Designing a minibinder against U1-hexatoxin-Iw1e

The target was U1-hexatoxin-Iw1e, a small, cysteine-rich protein from the spider Illawarra wisharti.

Target sequence: EQCGDKVCGEGTCCSEFPVVHCRELGIVDDLCMSPGETTDSGRYLFFCPCETGLRCDKNDWTCKQDSS

The binder had 82 residues and began as: NIERVSKKEILDETRTFINKLKKKIKIEKSKAKIKQMKDNREVLEGILEYFEKSPNPNFVEIKKEHLMGYYKMLKLIDKLVN

Co-folded model of the target and the binder:
């Protein structure tokens, strides 16, 4: 994923604030925001989405194991 | 839209959360949580520097969506440190 003058590799996302930078996807217990909370440019603010298989728990806003 | 916020207030608030994270990091045992808190502290320290470099001594001009994200981040960190 393109992120300013860098490309974010697998396991990272492009976060915007205070500057555009690559950040690791959330693992269990990492802070997260609701899915789809992006800027007009499609970048994330502060926190990346959780890794595949995890979900962002709205009670404490951390990544939790996805229970199917 | 660009918003104007009190420079003193936003700097004080940012510093408050940086200090809370520093204190929590000292007592945390989990390596994963320590990494999480250090990452968030580093982000806030960068934000503090960004606000301090603002040319106006009385206010900071910031995109509305960045300001909303800033306060959401503080709210989430507040849950982490409390």
């Amino acid at each position: 994923e393109q992120c300013g003058d860098k490309v974010c590799g697998e396991g990272t996302c492009c976060s915007e604030f205070p500057v555009v930078h690559c950040r690791e996807l959330g693992i269990v217990d990492d802070l997260c925001m609701s899915p789809g909370e992006t800027t007009d440019s499609g970048r994330y603010l502060f926190f990346c989405p959780c890794e595949t298989g995890l979900r962002c728990d709205k009670n404490d806003w951390t990544c939790k194991q996805d229970s199917s | 839209n660009i918003e104007r916020v009190s420079k003193k207030e936003i700097l004080d608030e940012t510093r408050t959360f940086i200090n809370k994270l520093k204190k929590k990091i000292k007592i945390e045992k989990s390596k994963a949580k320590i990494k999480q808190m250090k990452d968030n502290r580093e982000v806030l320290e960068g934000i503090l520097e960004y606000f301090e470099k603002s040319p106006n001594p009385n206010f900071v001009e910031i995109k509305k969506e960045h300001l909303m994200g800033y306060y959401k981040m503080l709210k989430l960190i507040d849950k982490l440190v409390n």

The site on the target lay mostly in loops, with H21, W61 and T62 in strands. It included the nonpolar residues F17, P18, L31, M33, L45, F46 and F47 and the acidic residues E16, D29, D30, E37, D40 and D60. All structures and effects on binding described here were computed rather than measured, and they may be mistaken. Each trial was built on and compared with the baseline, the best design up to that point. The first baseline was the starting design, which could not be placed reliably on the target.

Trial 1 combined Q36K in the binder's helix 2 with L76W in helix 3, and the design ranked about the same. Neither the added charge nor the large aromatic ring produced a dependable binding position, so there were no contacts to compare. Both were dropped.

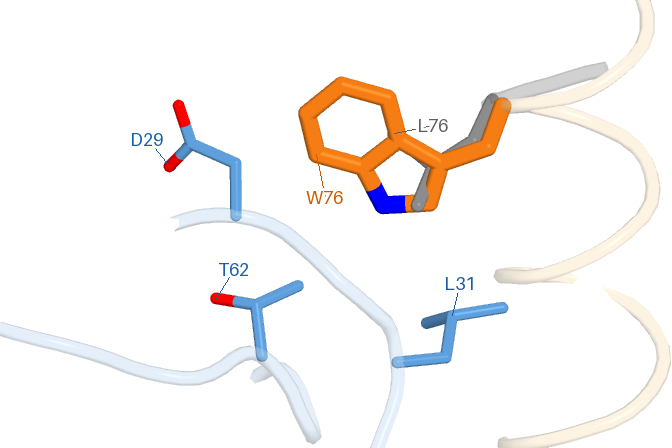
L76W near target D29, L31 and T62, with the old binder laid onto the new pose; the old side chain is gray, the new one orange and the target residues blue. In every panel, a dashed line is a polar contact in that particular model; some don't hold up in repeat predictions, and the text doesn't count them.

Trial 2 made G46Y and I47W in helix 2, with no real change in rank. Despite two new aromatic side chains, the binder's placement remained uncertain, and the baseline stood.

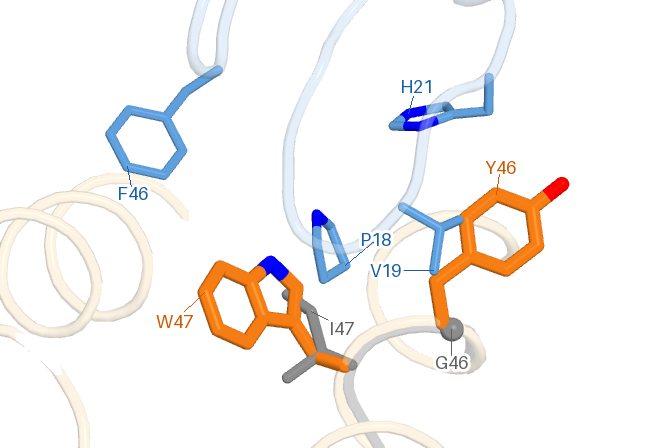
G46Y and I47W near target P18, V19, H21 and F46, with the old binder laid onto the new pose.

In trial 3, V43I in helix 2 was predicted to be tolerated, without benefit. The slightly larger branched side chain left the docking unresolved and was not kept.

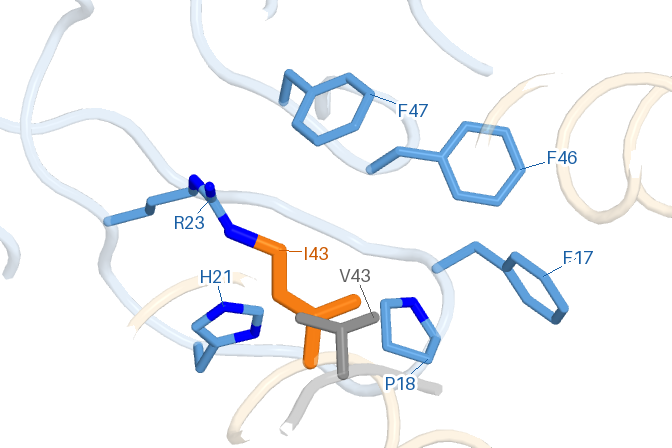
V43I with target F17, P18, H21, R23, F46 and F47.

Trial 4, I62M in strand 2, came out about level with the baseline. Exchanging a branched nonpolar side chain for a flexible one gave no trustworthy arrangement either, so the starting design remained.

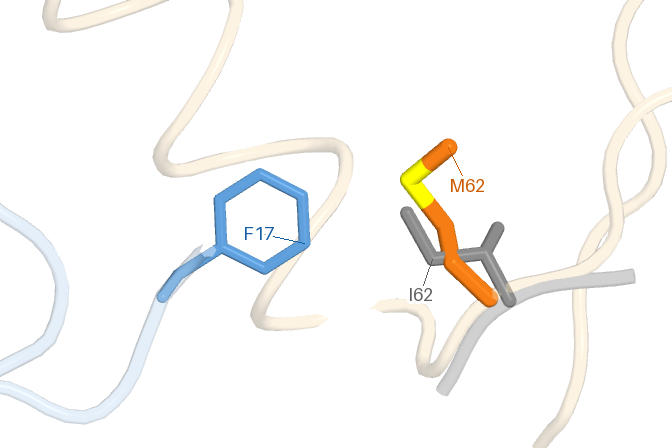
I62M beside target F17.

Trial 5 introduced L80K in helix 3 and ranked higher. The binder now had a credible position, in which K80 formed a salt bridge with target D29, hydrogen bonded to that residue's backbone and lay against target L31. Lysine probably suited this spot because its hydrocarbon stem can cover a nonpolar neighbor while its charged tip meets an acid, which leucine cannot do. L80K entered the baseline.

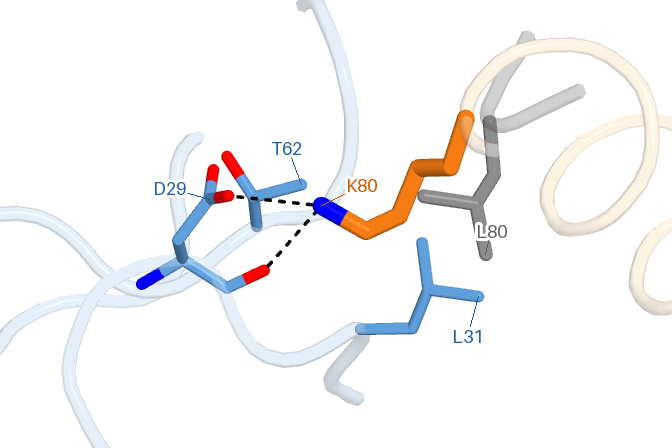
L80K with target D29, L31 and T62.

Trial 6 tested I47W alone, and it was predicted to be damaging. Binder I47 had rested against target F17, P18 and F46, whereas with tryptophan the binder could no longer be placed with confidence. The rigid double ring may have been too bulky for this nonpolar patch. I47 stayed.

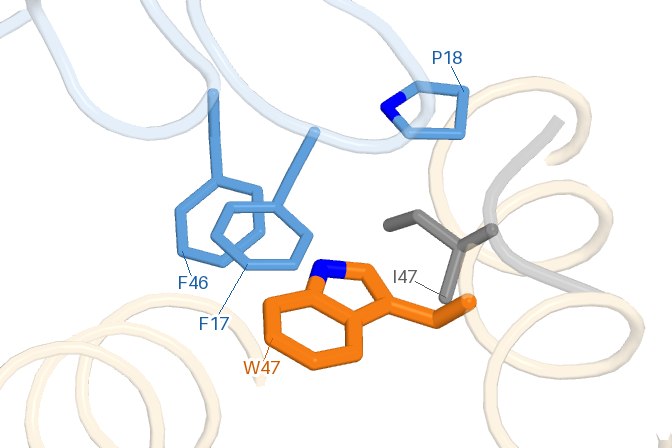
I47W with target F17, P18 and F46.

With K72R in helix 3, trial 7 made the modelled interaction stronger. K72 had only grazed target M33 and W61, while R72 settled against M33, perhaps because arginine's flat end group offers more packing surface. Elsewhere, binder Q36 lost a hydrogen bond to the backbone of target V28 and its contact with D30. R72 was carried forward.

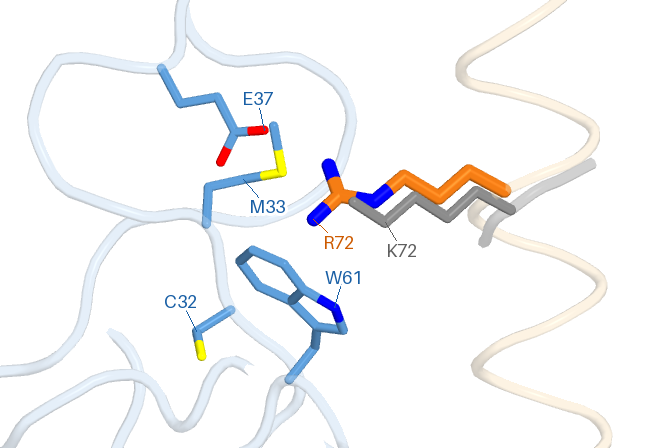
K72R with target C32, M33, E37 and W61.

Trial 8 paired E65H with L76K, both in helix 3, and ranked far lower. E65 had touched target T39 while sitting near the like charges of E16 and D40, and L76 had leaned on target L31 and W61. The variant had no reliable placement. Removing the acid should have eased repulsion, which made a charge in place of nonpolar L76 the likelier culprit, but the substitutions were not tested separately. Both were discarded.

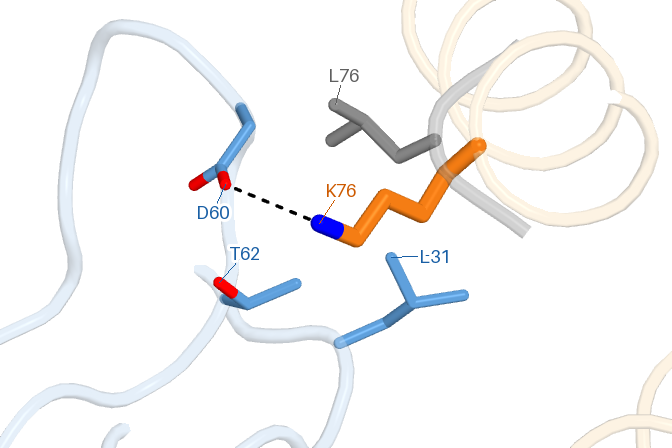
L76K near target L31, D60 and T62, with the old binder laid onto the new pose.

Trial 9, N40L with I47M in helix 2, was superior by the score. Polar N40 had scarcely reached target L31 and F47, and L40 packed against both, a better chemical match. M47 kept isoleucine's contacts with target F17 and F46, though not P18. Binder A32 gained contact with target D29, and binder K35 formed a salt bridge with D30. Binder Q36 traded a hydrogen bond to D30 for packing against L31, while binder M73 and L76 lost touch with target F47 and L31, respectively. Both substitutions were kept, although this trial alone could not divide the credit.

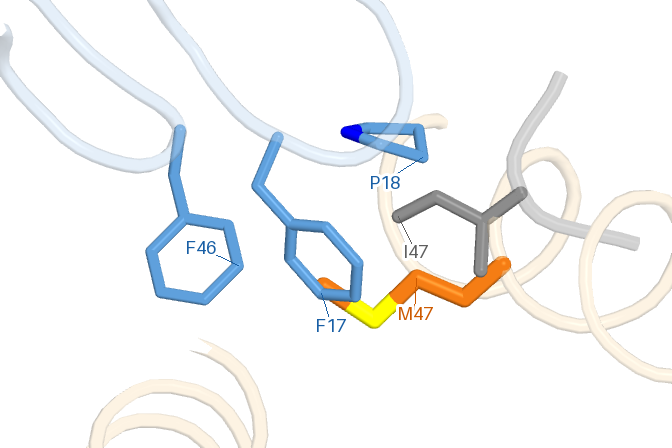
I47M with target F17, P18 and F46.

In trial 10, Y70M in helix 3 was expected to help, and it joined the baseline. Tyrosine and methionine each only brushed target F46, so the contacts did not explain the gain.

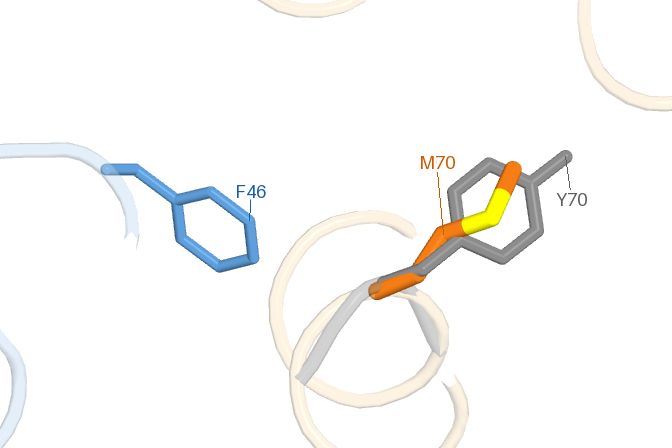
Y70M beside target F46.

Trial 11 made M47W, and the modelled interaction got weaker. In this baseline M47 touched target F17, P18 and F46, but W47 missed P18. Binder Y50 shifted from target F17 to P18 and V19, and binder V43 lost target F46, although binder K63 gained a salt bridge with target E16. As in trial 6, tryptophan seemed too large to fit without disturbing its surroundings. M47 was retained.

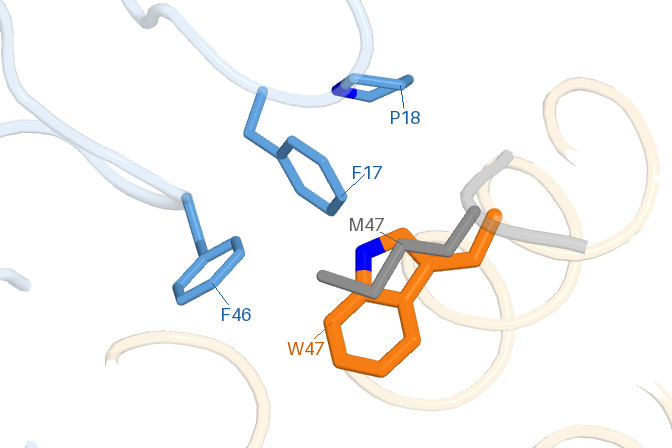
M47W with target F17, P18 and F46.

Trial 12 brought together G46E in helix 2 and M73L in helix 3, and ranked slightly higher. Glycine had hardly met target P18, whereas E46 lay along P18 and V19 and formed a salt bridge with R23. L73 kept methionine's contacts with target F46 and W61 and added F47. Binder V43 also reached target P18, and binder K79 hydrogen bonded to the backbone of target N59. Against this, binder M47 lost target F46 and binder H66 lost target L45, which may have limited the gain. The pair went into the baseline, with neither singled out as the cause.

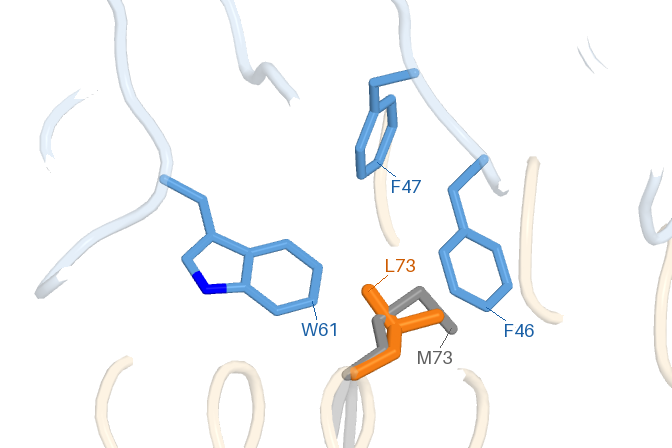
M73L with target F46, F47 and W61.

In trial 13, Y50K in helix 2 was predicted to be severely damaging. Y50 had rested on target F17, but K50 found no lasting partner and the binder docked differently. The contact between the two aromatic rings probably helped hold the binder's orientation, a role for which a flexible, charged side chain was poorly suited. The baseline kept Y50.

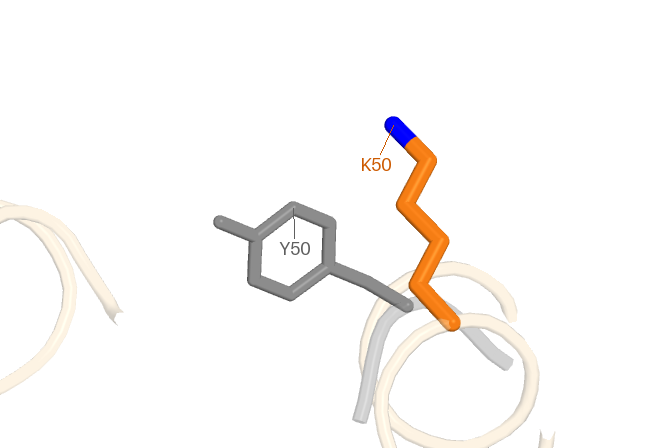
Y50K with the old binder laid onto the new pose and no target residue near enough to be drawn.

Trial 14 reversed an earlier substitution with M47I and left the rank essentially unchanged. I47 added target F46 to methionine's contacts with F17 and P18. Meanwhile binder V43 lost target P18, binder E46 lost V19, and binder R72 lost a salt bridge it had by then formed with target E37. The two side chains appeared interchangeable, which suggested that N40L had mattered more in trial 9, although the surrounding sequence had since changed. M47 remained.

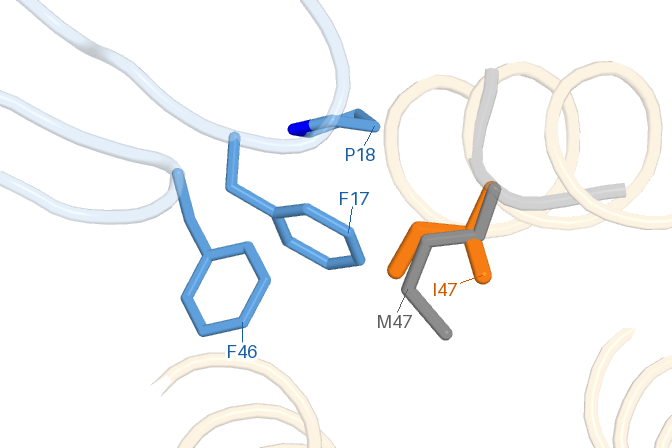
M47I with target F17, P18 and F46.

Trial 15 placed H66Y and G69W in helix 3, and the modelled interaction grew stronger. Y66 preserved histidine's hydrogen bond to target E16 and its packing against E16 and F17, and also reached L45. G69 had made only glancing contact with target L45 and F46, while W69 spread across M33, E37, L45, F46 and W61. Tryptophan plausibly filled space that glycine had left empty, though its effect was not separated from that of Y66. Binder R72 lost its salt bridge with target E37. Both substitutions were adopted.

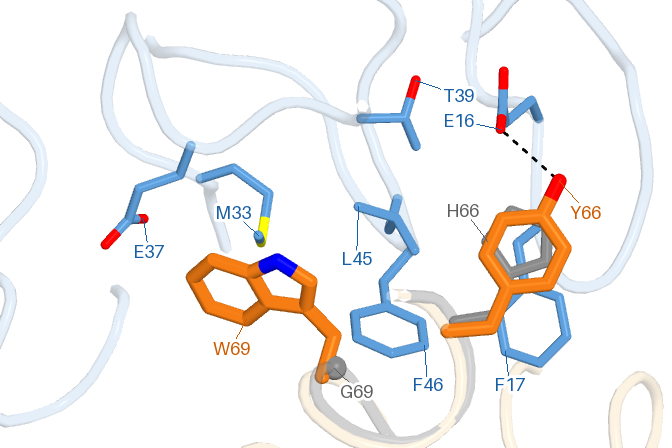
H66Y and G69W with target E16, F17, M33, E37, L45 and F46.

Trial 16, W69K with R72K, was inferior by the score. K69 formed a salt bridge with target E37 and still touched L45, but gave up M33, F46 and W61. K72 lay against target W61 as R72 had. The new charge pair apparently could not replace tryptophan's broad packing, though R72K may also have contributed, since arginine had ranked above lysine in trial 7. Neither was kept.

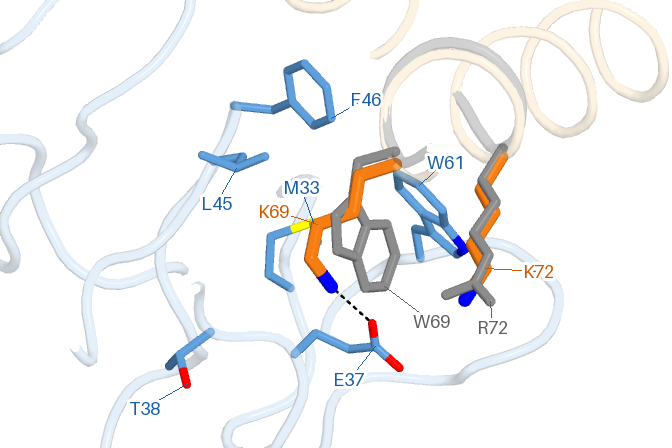
W69K and R72K with target M33, E37, L45, F46 and W61.

The best design was the one from trial 15, carrying N40L, G46E, I47M, H66Y, G69W, Y70M, K72R, M73L and L80K. It ranked far higher than the start, and its interface was predicted with confidence.

Final sequence: NIERVSKKEILDETRTFINKLKKKIKIEKSKAKIKQMKDLREVLEEMLEYFEKSPNPNFVEIKKEYLMWMYRLLKLIDKKVN

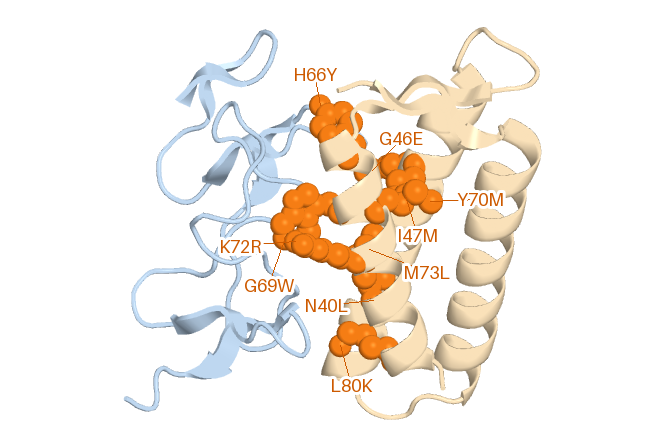
The whole final complex, with the target pale blue, the binder pale orange and the side chains that differ from the start as orange spheres.

Overall, the predictions favored a binder that covered the target's exposed nonpolar residues with two helices. On helix 2, this meant leucine at 40 against target L31 and F47, with V43 alongside, a medium-sized methionine or isoleucine at 47 against F17 and P18, and an aromatic ring at 50 against F17. On helix 3, it meant tyrosine at 66 by target E16, F17 and L45, tryptophan at 69 across M33, L45, F46 and W61, and leucines at 73 and 76 around W61. Arginine was preferred to lysine at 72, and methionine to tyrosine at 70, the latter for no evident reason.

Charged side chains were favored more selectively. Lysine at 80 first gave the binder a defined position, although its partner changed from target D29 to the backbone of D60. Binder K35 paired with target D30, and binder E46 kept its packing on P18 and V19 without its earlier salt bridge. The predictions argued against tryptophan at 47 and lysine at 50 and, less certainly because they came in paired substitutions, against lysine at 69 or 76. Even on this acidic target, they favored keeping nonpolar packing over trading it for positive charge.